The target is acyl carrier protein from Lampropedia cohaerens.

Target sequence: MHNVRMKVDQQVLRIVAEVLGVHAEDVDVDLPLRDWGQVCRINDETCMVLNINIGTQLASQCRTVGDYLRLVRSAA

Starting minibinder sequence: MTEEFKKKVKEILKELEEIREKLKNAENLSEEELIELFFKLFALSDIAIEAIQNPEDREVAKQIMRYGIQPLREEVYELIEEKKQ

Backbone model:
């Protein structure tokens, strides 16, 4: 049985993969988030899927997927 | 939908229409002006995202994101990328 954190992480990684156009298996916590527009799109989708509020400015400060995952976990 | 969010929806829709009007002559907009519109659209996104937390406003907020804000922001993003080339 998966806990709530594992479900959240899996949903975020799927969203990242979709926005970046890569396979989910190629997304790890060290993957850099280089494009501000892509980070903002990832954040829009994440907030809509999880029904949470993460401001765009805060999301834009994330440098890697791991940074963003930690931000999502604190907001969920 | 709450009365508080109804007021915000009216403001969002007005801002979106103003941006659409500017984009009718997008070729005349500088990269700086396009970036300003891009940031404005993210400010509107933050208003809608905040409303998602309230179940009463959630569906309307997601619809504004999907059909109002996101398409226009993608258009502006593509225009900015064209200027970099």
């Amino acid at each position: 049985m998966h806990n709530v954190r594992m479900k959240v992480d899996q949903q975020v990684l799927r969203i990242v993969a979709e926005v970046l156009g890569v396979h989910a298996e190629d997304v790890d916590v060290d993957l850099p988030l280089r494009d501000w527009g892509q980070v903002c799109r990832i954040n829009d989708e994440t907030c809509m899927v999880l029904n949470i509020n993460i401001g765009t400015q805060l999301a834009s400060q994330c440098r890697t997927v791991g940074d963003y995952l930690r931000l999502v976990r604190s907001a969920a | 939908m709450t009365e508080e969010f109804k007021k915000k929806v009216k403001e969002i829709l007005k801002e979106l229409e103003e941006i659409r009007e500017k984009l009718k002559n997008a070729e005349n907009l500088s990269e700086e002006e396009l970036i300003e519109l891009f940031f404005k659209l993210f400010a509107l996104s933050d208003i809608a995202i905040e409303a998602i937390q309230n179940p009463e406003d959630r569906e309307v907020a997601k619809q504004i994101m999907r059909y109002g804000i996101q398409p226009l922001r993608e258009e502006v993003y593509e225009l900015i990328e064209e200027k970099k080339q």

All structures and changes in binding described here are a computational model's predictions, not measurements.

The first variant combines T2S, S45F and R66K. In the starting binder, Thr2 lies in a loop with no lasting target contact, Ser45 on helix 2 grazes the target's Asp44, and Arg66 on helix 3 forms a salt bridge with the target's Glu45 while resting against Met48. Binding is expected to decrease sharply relative to the starting design, which remains the reference. Phe45 lies against Asp44, but Lys66 holds neither of arginine's partners, and the binder's Glu74 loses its salt bridge to the target's Arg41. Lost charge pairs and a greasy ring beside a carboxylate could both contribute.

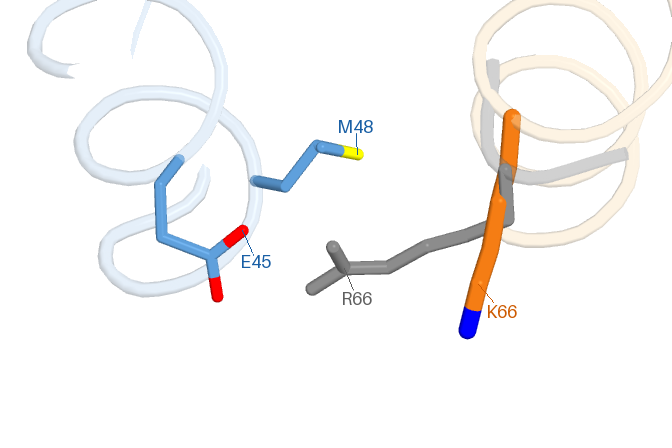
R66K is shown with the old side chain in gray, the new one in orange and the target's Glu45 and Met48 in blue. In every panel, a dashed line is a polar contact in that particular model; the discussion ignores those that don't recur across predictions.

Next come F39M, D46F and R73Q. The binder's Phe39 leans on the target's Trp36, Asp46 hydrogen-bonds to both the side chain and backbone of the target's Thr56, and Arg73 pairs with the target's Asp44. After these mutations, the predicted affinity is much lower. The model finds no reliable placement for the binder, so new contacts cannot be read. Phenylalanine cannot make aspartate's hydrogen bonds, which is one possible cause among the three changes.

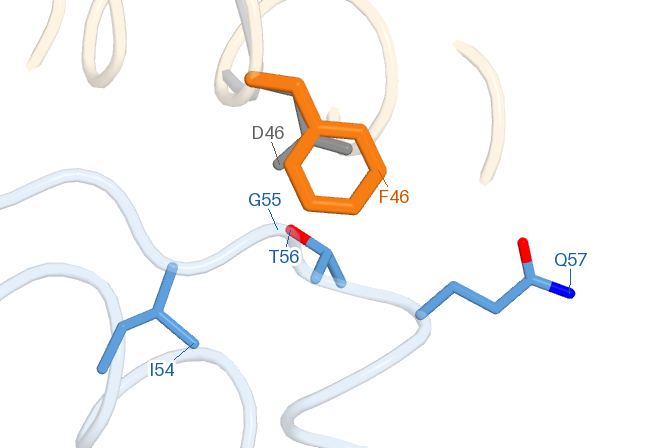
D46F is shown near the target's Ile54, Gly55, Thr56 and Gln57, with the variant laid onto the reference pose.

Another variant carries D46N, I52V and R58H. Besides Asp46 and its bonds to Thr56, this involves the binder's Ile52, which sits against the target's Met48 and Asn51, and Arg58, which also touches Asn51. The trio is predicted to render the binder far less potent. Asn46 hydrogen-bonds to the target's Asn53, Thr56 and Ile54 backbone, but no longer to the Thr56 backbone. Val52 hardly reaches Asn51, while His58 bonds to the Met48 backbone as the binder's Lys62 lets go of it. The new bonds apparently fail to replace the original fit.

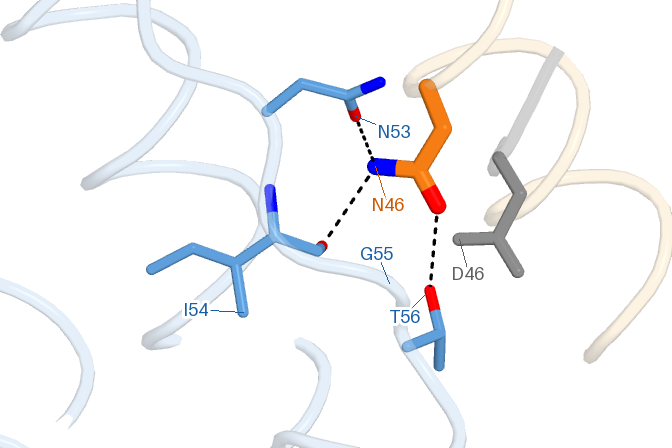
D46N is shown with the target's Asn53, Ile54, Gly55 and Thr56.

R73I, E74D and E75K alter three consecutive residues on helix 3. The binder's Arg73 and Glu74 form salt bridges with the target's Asp44 and Arg41, respectively, and Glu75 has no persistent partner. Where these mutations are made, modelled affinity climbs, and the variant becomes the reference. Ile73 lies against Arg41, Asp74 keeps the salt bridge, and Lys75 stays clear of the target. On helix 2, Phe42 now touches Asp44, Ser45 hydrogen-bonds to it, and Phe38 reaches the target's Gly37. Removing the long arginine may let helix 2 settle closer, although no single mutation can take the credit.

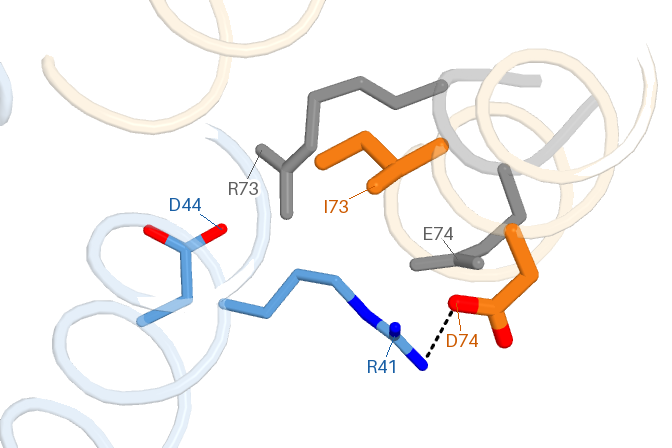
R73I and E74D are shown with the target's Arg41 and Asp44.

Y77S replaces a helix 3 tyrosine that hydrogen-bonds to Asp35 in a target loop. Carrying Y77S, the binder is expected to attach much less firmly. Ser77 makes no lasting contact. Both residues offer a hydroxyl, but serine probably holds it too close to the backbone to reach Asp35, and it has no ring to cover the nearby surface.

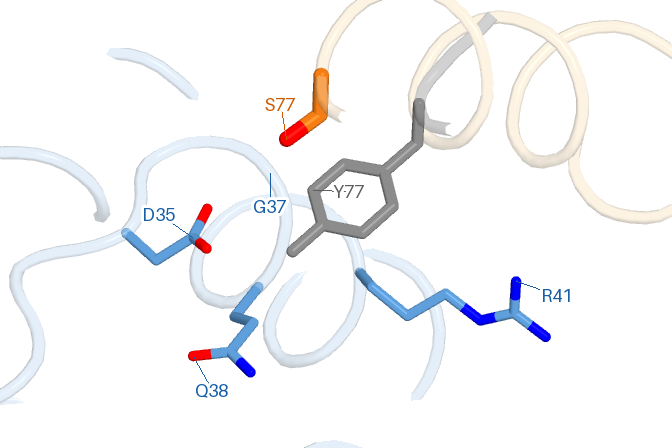
Y77S is shown with the target's Asp35, Gly37, Gln38 and Arg41.

F42M changes a helix 2 residue that nestles among the target's Trp36, Cys40, Arg41 and Asp44. Computed binding decreases relative to the reference. Met42 keeps Cys40 and touches Thr56, but gives up the other three, even as the binder's Tyr77 gains contact with the target's Gly37. A broad, rigid ring seems to fill this site better than a slim, flexible chain.

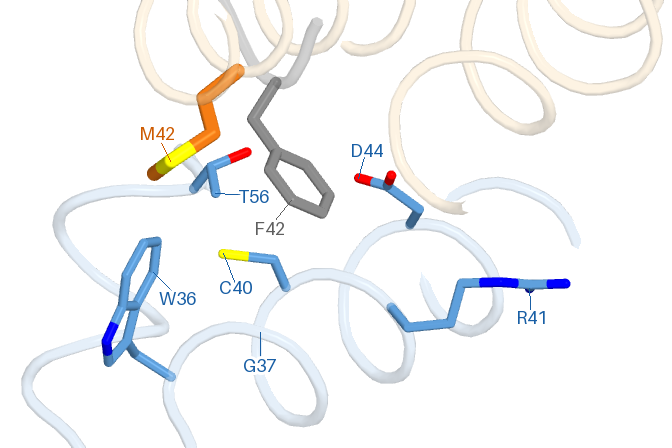
F42M is shown with the target's Trp36, Gly37, Cys40, Arg41, Asp44 and Thr56.

D74N removes the charge from the binder's Asp74, which forms a salt bridge with the target's Arg41. After D74N, the predicted affinity is about the same, and the reference keeps aspartate. Asn74 hydrogen-bonds to the same arginine. A polar partner of this size appears sufficient, with or without the charge.

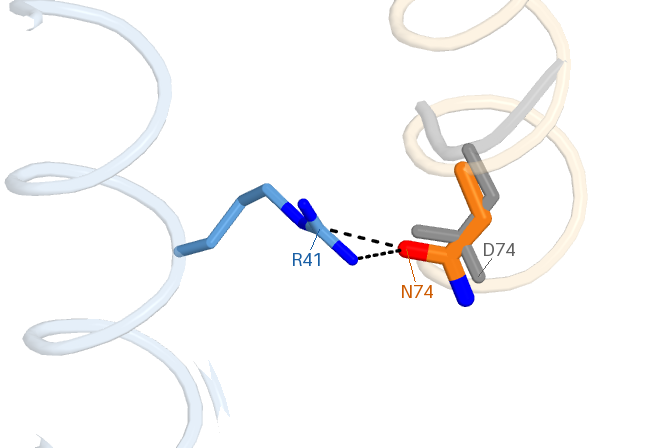
D74N is shown beside the target's Arg41.

F42W, D46T and E50Q run along helix 2. The binder's Phe42 fills the site by the target's Trp36 and Cys40, Asp46 rests on Gly55 and bonds to Thr56, and Glu50 only brushes the target's Asn53. Together they render the binder far less potent in the prediction, with no dependable bound arrangement. Tryptophan may be too bulky and threonine too short to reproduce aspartate's bonds, but these effects cannot be separated.

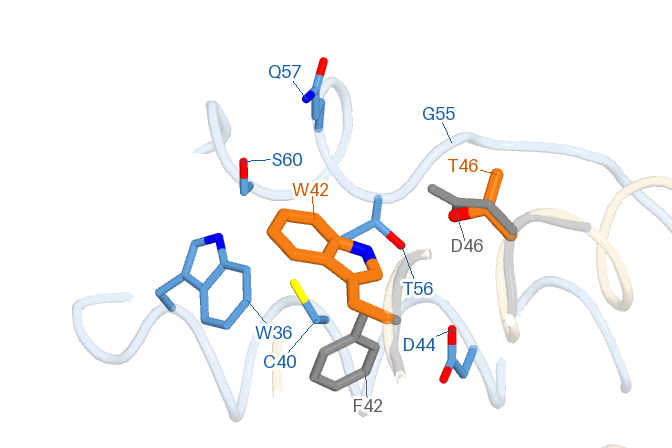
F42W and D46T are shown near the target's Trp36, Cys40, Asp44 and Thr56, with the variant laid onto the reference pose.

K62A shortens a helix 3 lysine that lies along the target's Met48 and hydrogen-bonds to its backbone and to Asn51. Where K62A is made, computed affinity falls steeply. Ala62 scarcely touches Met48, both hydrogen bonds vanish, and the binder's Asp46 loses contact with the target's Gly55. The position likely needs enough side chain to cover Met48, though this mutation removes packing and polar contacts at once.

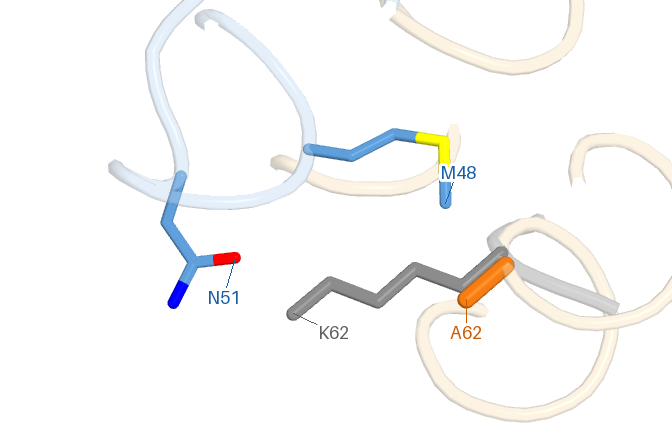
K62A is shown with the target's Met48 and Asn51.

Q70M concerns a helix 3 glutamine that, in the current reference, only skims the target's Asp44, Glu45 and Met48. Carrying Q70M, the binder is predicted to attach more firmly, and this variant becomes the reference. Met70 packs against all three and against Arg41. Charged residues have nonpolar stems, and a flexible methionine can plausibly settle across these and the neighboring Met48. The gain comes even though the binder's Arg66 now sits near the similarly charged Arg41.

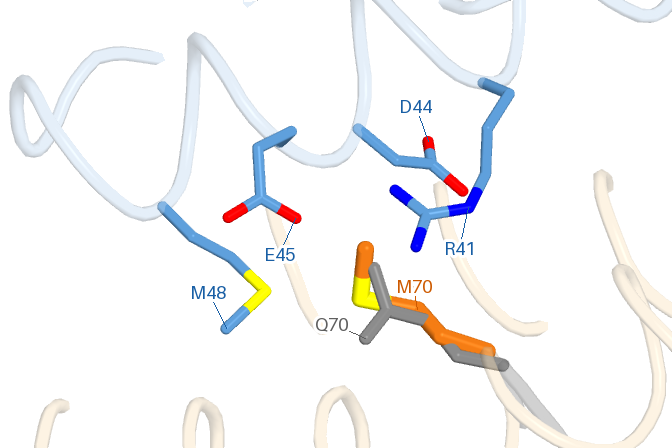
Q70M is shown with the target's Arg41, Asp44, Glu45 and Met48.

R58P replaces the binder's Arg58, which rests on the target's Asn51. Binding is expected to decrease greatly relative to the reference. Pro58 has no sustained contact with the target. One lost contact seems a small cause for so large a drop, so proline, which lacks a backbone amide hydrogen, may also disturb helix 3.

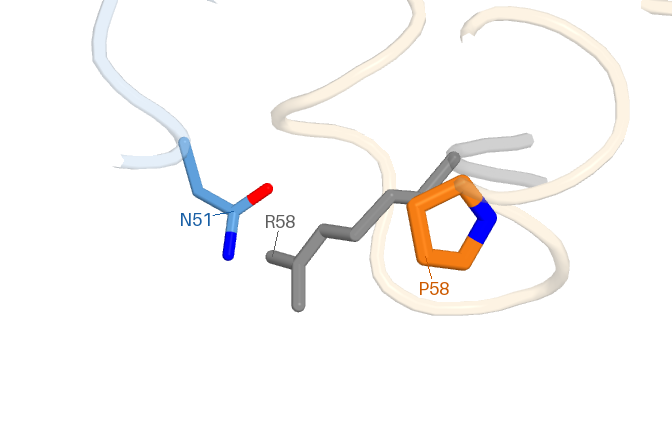
R58P is shown near the target's Asn51.

The next variant combines E31L, F42M and M70Q. The binder's Glu31 has no regular target contact, Phe42 touches the target's Trp36, Cys40, Arg41, Asp44 and Thr56, and Met70 covers Arg41, Asp44, Glu45 and Met48. After these mutations, the modelled affinity is much lower. Leu31 remains out of contact, Met42 retains only Thr56, and Gln70 barely reaches the target. This agrees with the single mutations at positions 42 and 70, and suggests that the two packing losses compound.

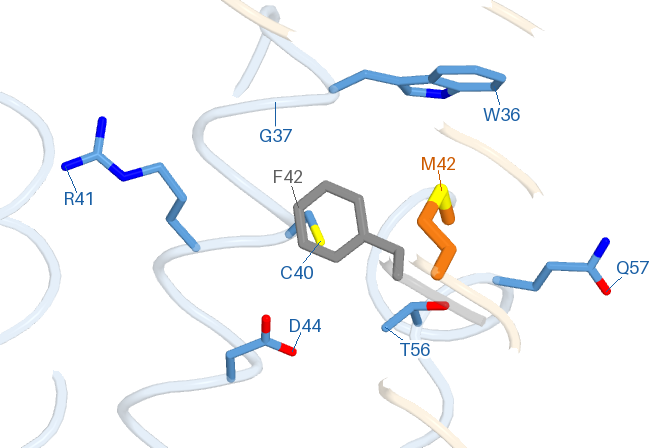
F42M is shown with the target's Trp36, Cys40, Arg41, Asp44 and Thr56.

F38Y, D46L and K62I span both contact helices. The binder's Phe38 lies on the target's Trp36 and Gly37, Asp46 bonds to Thr56, and Lys62 engages Met48 and Asn51. The combination is predicted to leave the binder far less potent, and no trustworthy pose emerges. Leucine and isoleucine remove side-chain hydrogen bonding at two sites, which may explain the result. The effect of tyrosine's added hydroxyl is unknown.

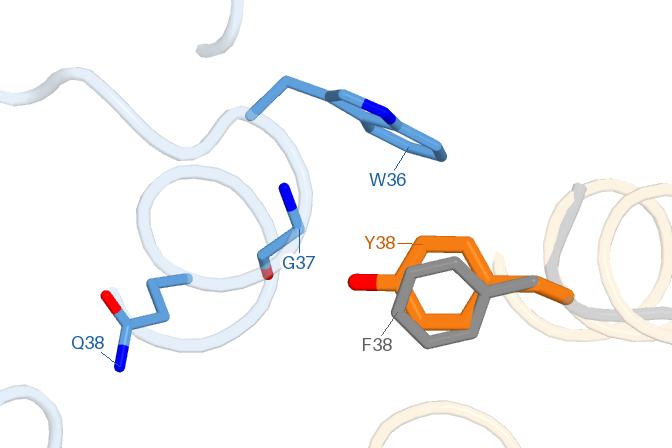
F38Y is shown near the target's Trp36, Gly37 and Gln38, with the variant laid onto the reference pose.

I49L, R66K and D74S are tried together. The binder's Ile49 touches the target's Asp44, Cys47 and Asn53, Arg66 pairs with Glu45 and rests on Met48, and Asp74 pairs with Arg41. Where these mutations are made, predicted affinity slips. Leu49 keeps only Cys47, Lys66 again fails to hold Glu45, and Ser74 hydrogen-bonds to Arg41. Since neutral asparagine is tolerated at position 74, the losses at 49 and 66 are the likelier causes, though serine is not tested alone.

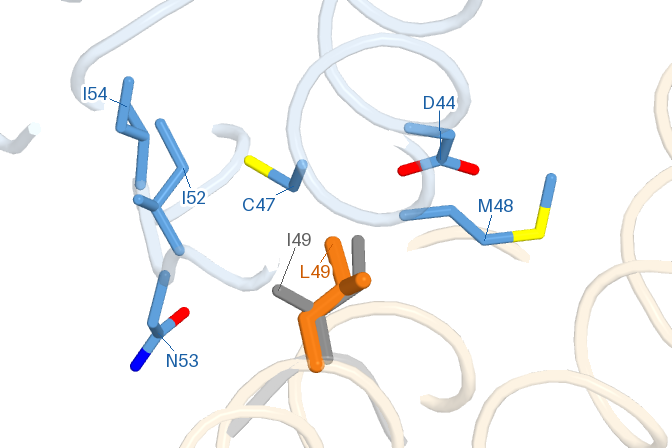
I49L is shown with the target's Asp44, Cys47, Met48 and Asn53.

I52W enlarges the binder's Ile52, which sits against the target's Met48 and Asn51. Carrying I52W, the binder is expected to attach far less firmly. Trp52 contacts Cys47 and Met48 and hydrogen-bonds to the backbone of the target's own Ile52. However, neither it nor the binder's Arg58 now packs against Asn51, and the binder's Ile49 leaves Asp44. The large ring probably makes its contacts by displacing well-fitted neighbors.

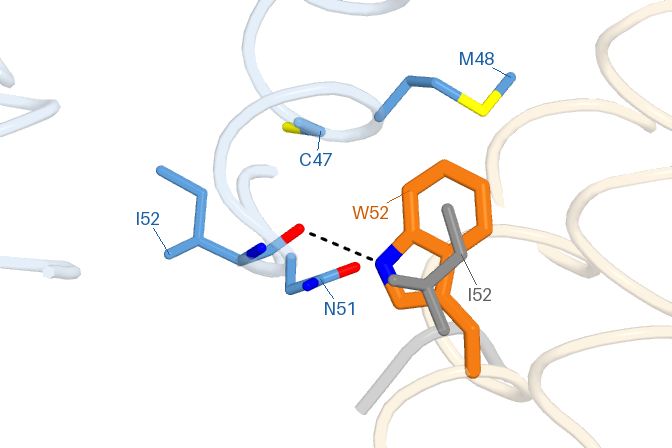
I52W is shown with the target's Cys47, Met48, Asn51 and Ile52.

I49K, R58N and K62Y change three contacting residues. The binder's Ile49 lies against the target's Asp44, Cys47 and Asn53, Arg58 touches Asn51, and Lys62 covers Met48 while bonding to its backbone and to Asn51. Binding is expected to stay roughly level with the reference, which is retained. Lys49 keeps Cys47, forms a salt bridge with Asp44 and hydrogen-bonds to the target's Ile54 backbone. Asn58 bonds to Asn51, and Tyr62 covers Met48. The new polar contacts may offset those lost with Lys62, so lysine is not indispensable there in this combination.

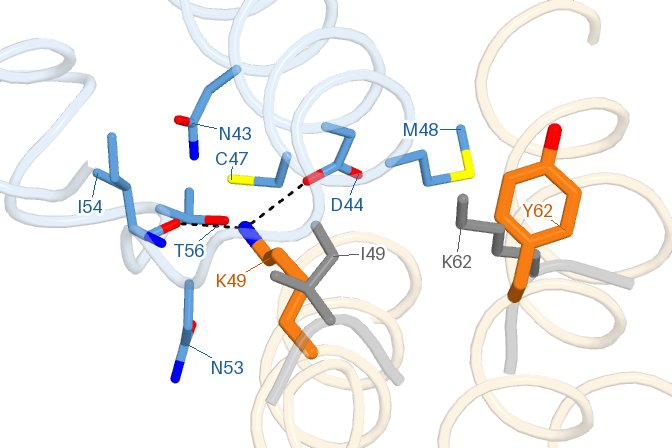
I49K and K62Y are shown with the target's Asp44, Cys47, Met48, Asn53 and Ile54.

The best design overall carries Q70M, R73I, E74D and E75K. It is predicted to bind far better than the starting design, and its interface is modelled with confidence.

Final sequence: MTEEFKKKVKEILKELEEIREKLKNAENLSEEELIELFFKLFALSDIAIEAIQNPEDREVAKQIMRYGIMPLIDKVYELIEEKKQ

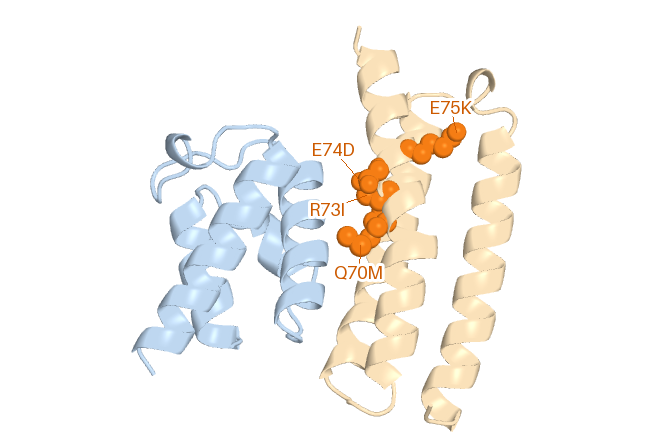
The whole final complex shows the target in pale blue and the binder in pale orange, with side chains that differ from the start as orange spheres.

For this target, the predictions favor close packing from two binder helices, supported by well-placed polar groups. On helix 2, they favor Phe42 over the target's Trp36 and Cys40, with Phe38 and Phe39 also against Trp36, a small Ser45 bonding to Asp44, and a medium-sized Ile52 beside Met48 and Asn51. Asp46 is worth keeping for its bonds to the target's Thr56, since every variant replacing it fares much worse, although each carries other mutations too.

On helix 3, they favor Met70 across the target's Arg41, Asp44, Glu45 and Met48, Arg66 paired with Glu45, and Tyr77 reaching Asp35. Position 74 can serve Arg41 with either aspartate or asparagine, and Ile73 is supported only as part of a combination. Binder positions 49, 58 and 62 accept either isoleucine, arginine and lysine or, changed together, lysine, asparagine and tyrosine. Both sets cover the target's Cys47 and Met48 and hydrogen-bond to Asn51. The predictions argue against short side chains at 62 and 77, methionine at 42, tryptophan at 52 and proline at 58.